A minibinder against a Bacteroidota GIN domain protein, one variant at a time

The target is an auto-transporter adhesin head GIN domain-containing protein from Bacteroidota, and the sequence used here may be just one domain of it. Its binding site consists mostly of beta strands and nearby loops, where acidic side chains lie among hydrophobic ones.

Target sequence: MKHTLLLLLAFGLFTTMAEAQCRSFTKKNCLSSLDGYIQNDNYNSAILIPGDEAELMLTFLAGQDYRLIICSHPVLGEVAYEINDAGGKLLFDSRKNEPDVNYVDFKVETTQQLQIRVQVPETRTAIMHEGCVTVLVGSKS

The starting minibinder has 73 residues: MEIIRMLVDGEPLEVEVDENDNISFPADQLESFFAFLARNGIDGVVVYKRPGEDRFFIRSEEMRRRILAALLQ

Co-folded model of the target and the binder:
């Protein structure tokens, strides 16, 4: 009973610490770029390593101005991203735009889902550092 | 290890759930997985794929419960 309870507490503590690390990193490094935007409490985060691909599908409402930010730990290098519509049409590719801007501002003509694809660059080193990657979305009318 | 097989809009989806609560599916079934999520009103799920692997993974305790509930319907 005591050891079972301690194991459950330790498991929950590890999970909480991982989430807190990405949340803390995102707040410290990226939220100022959403000044004037409304953002929800749920961050779209993952802990990634070099070479990882991440994907998510988000719904965007017609009539709102959006800012989408890729917030990534510097240990991961230059993280690339794409935005596609549900039919697979490429709408934005960070590799084809100026790389010193980690956000994109847009509207959608109709309420729709967009696919966000993130690519962490590969490394030539044997050490695979982990880092947070968060897809932040802010809106304003 | 459990494997749940279904059709989503006529396309196959094969979801694996291991003993550590990792959910995964073949990378070539990504579209079917997102369609499954959409049909179940689940938004904001991040999936990731390691280099050299052909499977996407999800490890989120909050999302795991929602996804598993939908898979068992």

Everything said here about structure and binding comes from computed predictions, with nothing measured in the lab.

In the starting model, the binder's fourth strand forms backbone hydrogen bonds with the target strand carrying Glu53 and Glu55, and its first helix lies alongside. Each step makes one or two mutations in the parent, meaning the best design so far, and is compared with it.

Step 1 puts alanine in place of Phe34 and arginine in place of Glu61. Phe34, in the binder's first helix, rests on target Glu55, Leu56 and Met57, while Glu61, in the second helix, has no consistent partner. Predicted binding is greatly reduced, and the binder can no longer be placed reliably. Losing the large ring is a plausible cause, though the two mutations cannot be separated.

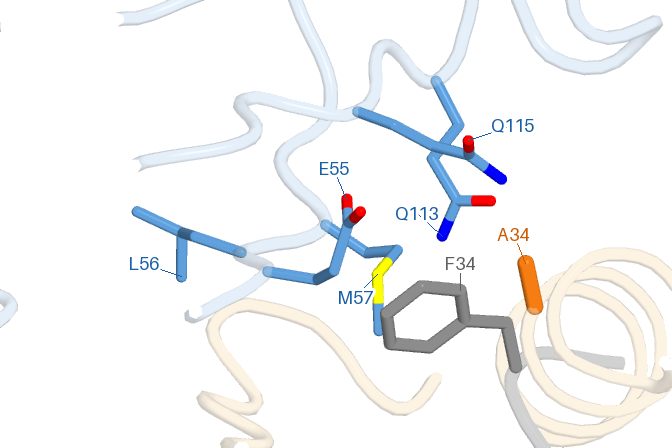
Alanine (orange) in place of binder Phe34 (gray), with target Glu55, Leu56, Met57, Gln113 and Gln115 in blue. Throughout, dashed lines are the polar contacts of just the one model drawn; a bond that most other predictions lack is treated as absent in the text.

Step 2 tries tyrosine in place of Phe34, adding a hydroxyl to the ring that covers target Glu55, Leu56 and Met57. Predicted affinity is lower. Tyrosine hydrogen-bonds to Glu55 and still touches Met57, but loses Leu56, which suggests that the polar contact does not repay the lost packing.

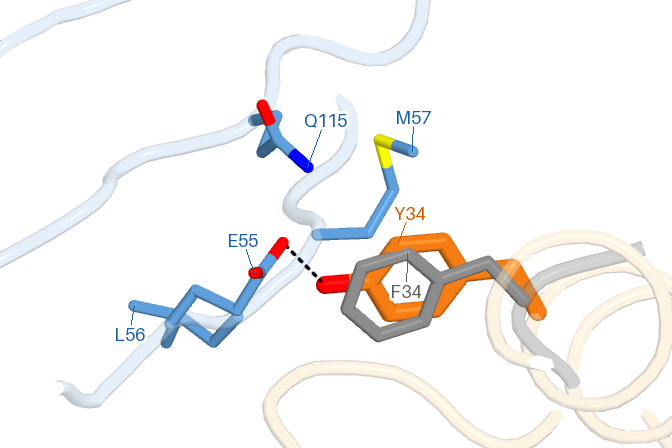
Tyrosine in place of binder Phe34, beside target Glu55, Leu56, Met57 and Gln115.

Step 3 combines two loop mutations, isoleucine in place of Val45 and phenylalanine in place of Arg50. Val45 only grazes target Glu55 and Leu56, whereas Arg50 lies against target Ile49 and forms a salt bridge with Asp52. The modelled interface deteriorates sharply, leaving no dependable arrangement of the two proteins. Phenylalanine cannot replace the charge pair, which may explain this, although the isoleucine could contribute.

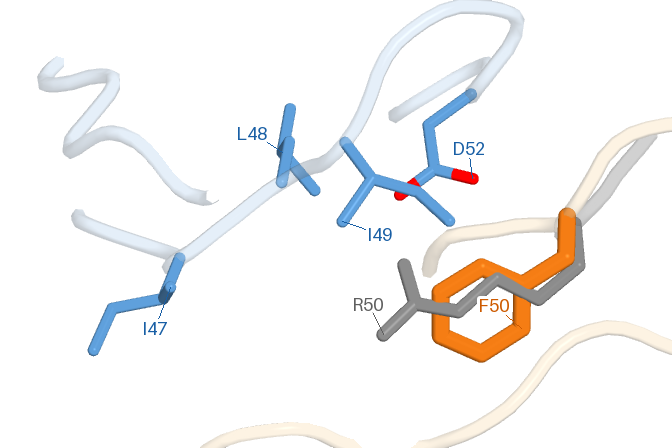
Phenylalanine in place of binder Arg50, overlaid on the parent's pose near target Ile47, Leu48, Ile49 and Asp52.

Step 4 puts leucine in place of Lys49, a fourth-strand residue that holds target Glu53 through both a backbone hydrogen bond and a salt bridge. Predicted affinity is far lower, and the binder's position becomes uncertain. Leucine offers the same backbone groups, so the missing positive charge is the likely problem.

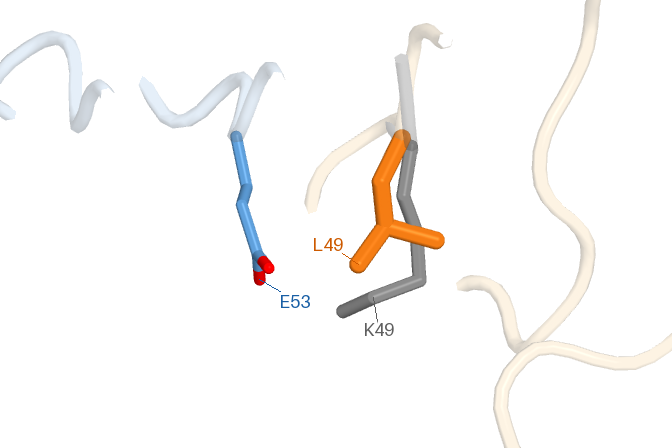
Leucine in place of binder Lys49, overlaid on the parent's pose beside target Glu53.

Step 5 has lysine in place of Phe34, the helix residue packed against target Glu55, Leu56 and Met57. The result is a large reduction in predicted binding. Lysine keeps only the Met57 contact and forms no salt bridge with Glu55. A thin, flexible chain is apparently a poor substitute for a broad hydrophobic ring, even with an opposite charge nearby.

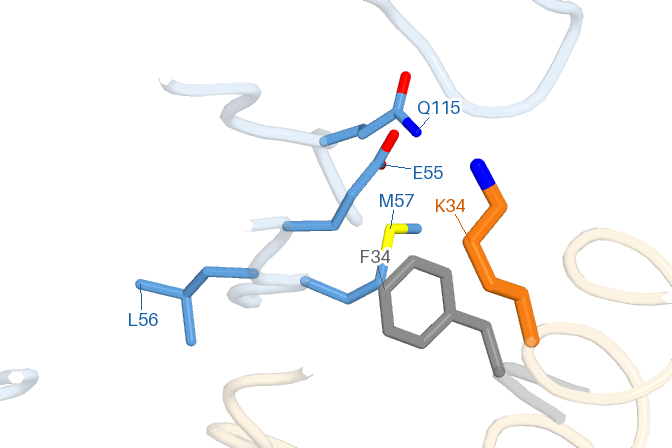
Lysine in place of binder Phe34, with target Glu55, Leu56, Met57 and Gln115.

Step 6 introduces tyrosine in place of Val47, which sits in the fourth strand, pairs backbone to backbone with target Glu55 and also packs against it. The modelled interface deteriorates badly, and no convincing complex emerges. The ring may be too bulky to let the strands come together.

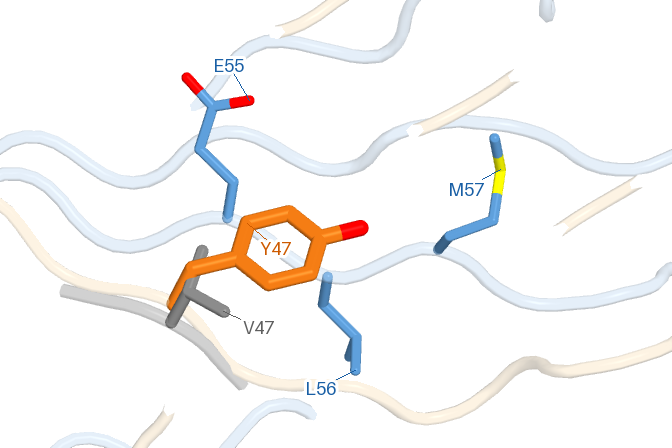
Tyrosine in place of binder Val47, near target Glu55, Leu56 and Met57.

Step 7 pairs serine in place of Ala38 with leucine in place of Glu62. Ala38, in the first helix, brushes target Gln113, and Glu62, in the second, makes no lasting contact. Predicted binding is improved, and both mutations pass into the parent. Ser38 still only brushes Gln113, while Leu62 lightly touches target Glu19. These faint contacts do not explain the gain. Removing a negative charge near Glu19 might help, but neither mutation is tested alone.

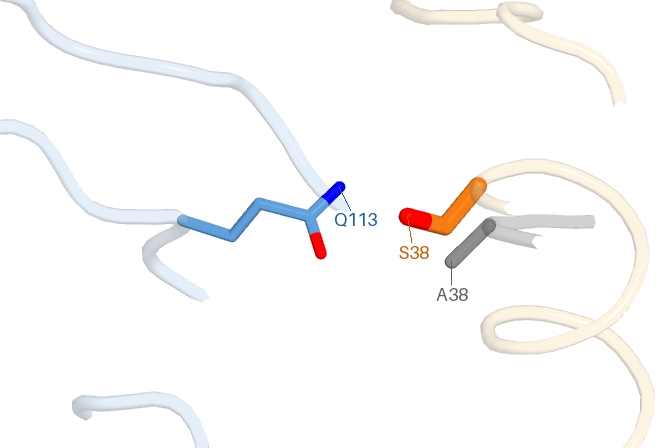
Serine in place of binder Ala38, next to target Gln113.

Step 8 puts valine in place of Arg50, the loop residue that touches target Ile49 and pairs its charge with Asp52. Predicted affinity is much lower, with no reliable placement of the binder. This time the mutation stands alone, so the loss traces to position 50, probably because valine lacks both the reach and the charge of arginine.

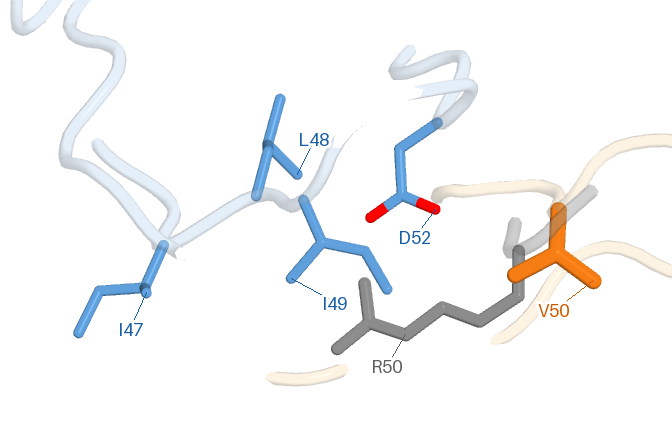
Valine in place of binder Arg50, with target Ile47, Leu48, Ile49 and Asp52.

Step 9 tries isoleucine in place of Val47, adding one carbon to the strand residue paired with target Glu55. Predicted binding is reduced. The local contacts survive, and binder Asp43 gains a hydrogen bond to target Thr59. However, binder Leu30 leaves Glu55, and binder Ser60 loses its hydrogen bond to target Glu19. Together with the tyrosine result, this suggests that extra bulk here disturbs the wider fit.

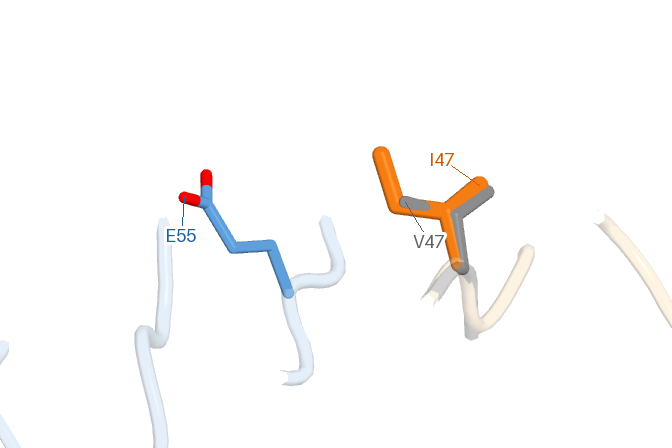
Isoleucine in place of binder Val47, beside target Glu55.

Step 10 brings lysine in place of Asp43 and arginine in place of Lys49. Asp43, in a loop, touches target Leu58 and hydrogen-bonds to the backbone of Thr59, while Lys49 pairs with target Glu53. The modelled interface deteriorates severely. Lys43 finds no stable partner, and the bond from binder Ser60 to target Glu19 disappears. Arg49 keeps the backbone bond and salt bridge but lies near target Arg117. Repulsion there and the lost contacts could each be responsible.

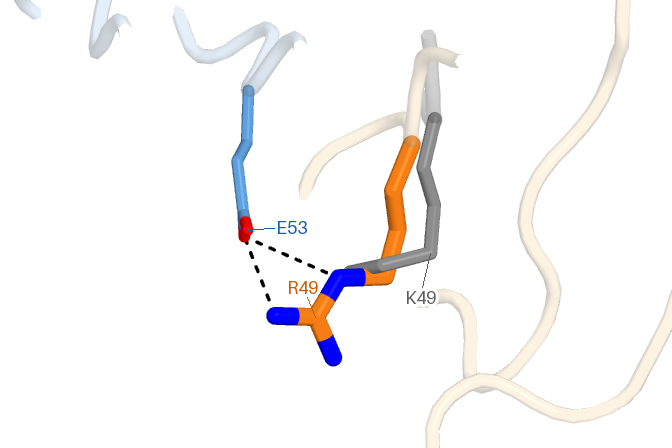
Arginine in place of binder Lys49, beside target Glu53.

Step 11 puts isoleucine in place of Gly44 and alanine in place of Arg50. The loop glycine shares a backbone hydrogen bond with target Met57, and the arginine engages target Ile49 and Asp52. Predicted binding is strongly reduced, and the model settles on no clear complex. Losing the salt bridge could be enough, though a branched side chain may also strain the loop at position 44.

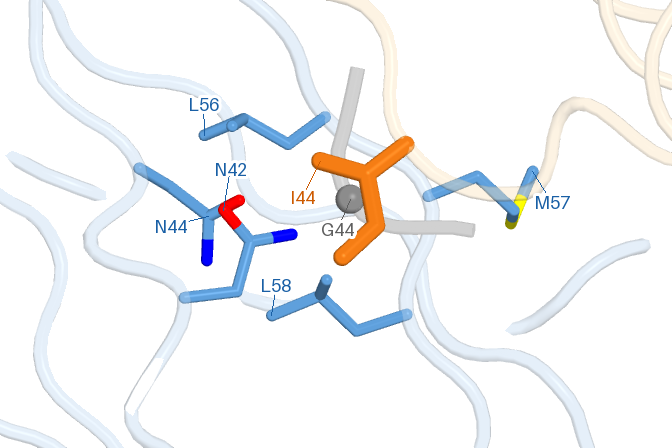
Isoleucine in place of binder Gly44, among target Asn42, Asn44, Leu56, Met57 and Leu58.

Step 12 has valine in place of Tyr48, a fourth-strand residue that rests on target Ala54 in the parent. Predicted affinity is higher, and the mutation is kept. Val48 touches target Leu48 and Asp52 as well as Ala54, and binder Asp43 gains a hydrogen bond to target Thr59. Valine favors beta strands, and its compact shape may let this one seat more closely.

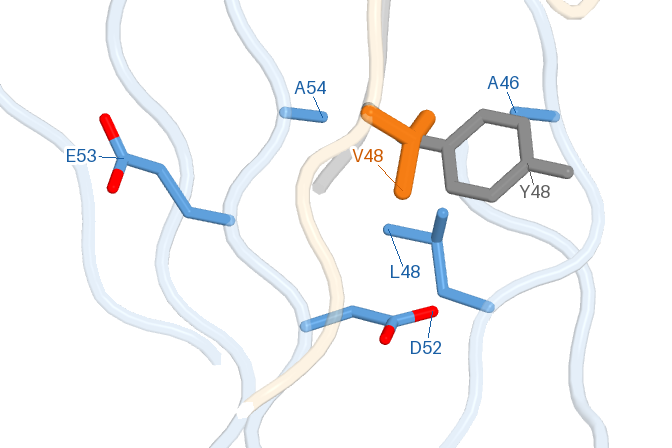
Valine in place of binder Tyr48, with target Ala46, Leu48, Asp52, Glu53 and Ala54.

Step 13 introduces glutamine in place of Arg59, a loop residue in only marginal contact with target Glu19 and Ala46. The modelled interface improves, making this the new parent. Gln59 packs against Ala46 and hydrogen-bonds to the backbone of target Ile47. Meanwhile, binder Asp43 and Gly44 lose their hydrogen bonds to target Thr59 and Met57, and binder Val48 leaves target Ala54. A well-placed neutral amide seems to outweigh those losses.

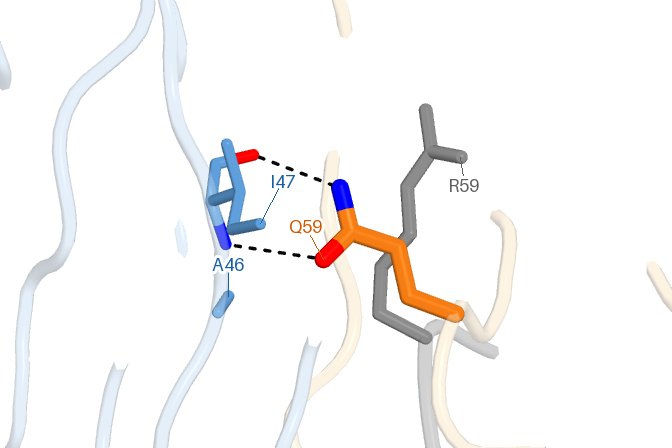
Glutamine in place of binder Arg59, next to target Ala46 and Ile47.

Step 14 tests valine in place of Arg50 in this newer parent, where the arginine still contacts target Ile49 and Asp52. Predicted affinity is lower. Valine only skims Asp52, and the salt bridge is gone. The penalty is smaller than in step 8, perhaps because Val48 and Gln59 now help hold the binder in position.

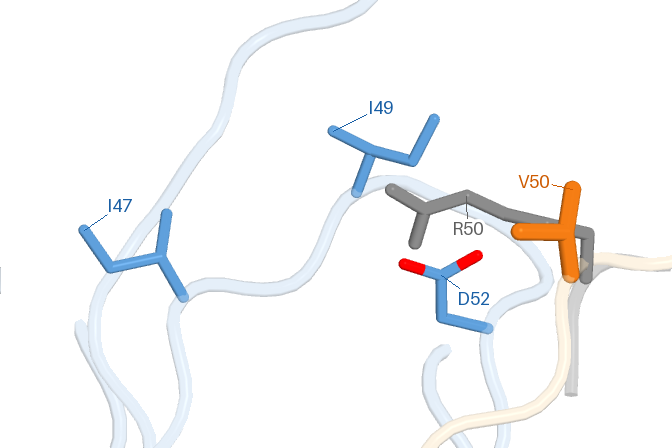
Valine in place of binder Arg50, near target Ile47, Ile49 and Asp52.

Step 15 puts glutamine in place of Asp43, which now just rests against target Leu58. Predicted binding is essentially unchanged, so the parent stays. Gln43 exchanges that contact for a hydrogen bond to target Thr59, apparently an even trade.

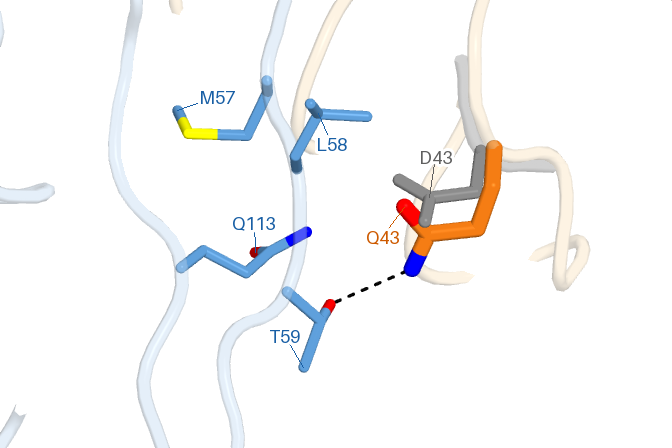
Glutamine in place of binder Asp43, with target Met57, Leu58, Thr59 and Gln113.

Step 16 tries asparagine in place of Asp43, keeping the shape of the side chain beside target Leu58 while removing its charge. Predicted affinity is about the same, and the aspartate is retained. Asn43 makes no persistent contact, suggesting that this position contributes little in this parent.

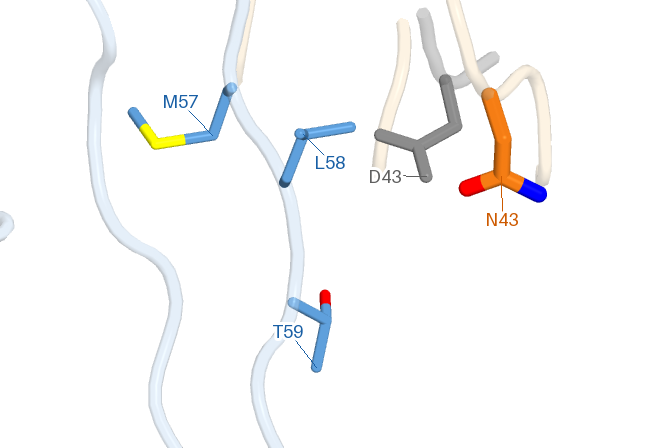
Asparagine in place of binder Asp43, near target Met57, Leu58 and Thr59.

The best design overall comes from step 13 and carries Ser38, Val48, Gln59 and Leu62. Its interface is modelled with confidence, and its predicted binding is greatly improved over the start.

Its sequence is: MEIIRMLVDGEPLEVEVDENDNISFPADQLESFFAFLSRNGIDGVVVVKRPGEDRFFIQSELMRRRILAALLQ

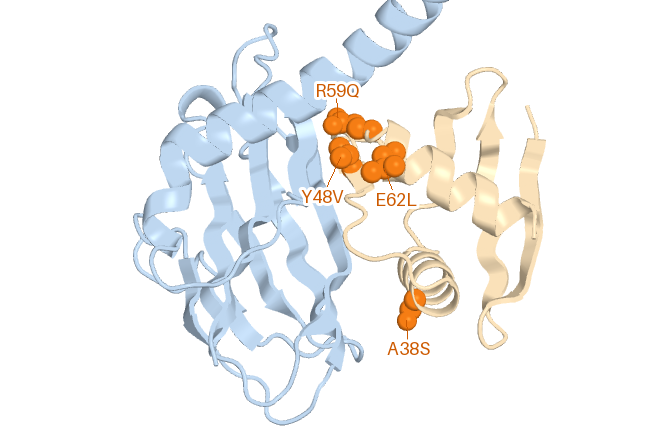
The final complex, with the target in pale blue, the binder in pale orange and the side chains that differ from the start as orange spheres.

For this target, the predictions favor a binder strand that pairs with the backbone at target Glu53 and Glu55 and carries compact valines at binder positions 47 and 48. Positive side chains follow, with binder Lys49 meeting target Glu53 and binder Arg50 meeting target Asp52. A nonpolar ring at binder position 34 covers target Glu55 through Met57, with further packing from binder Leu30, Val46, Pro51 and Phe56. Glutamine at binder position 59 adds a link to the backbone of target Ile47. On the binder's periphery, Ser38 and Leu62 are supported only as a pair, and position 43 accepts aspartate, asparagine or glutamine. The changes to avoid, according to the predictions, are extra bulk at position 47, loss of positive charge at 49 or 50, and a more polar or charged replacement for Phe34.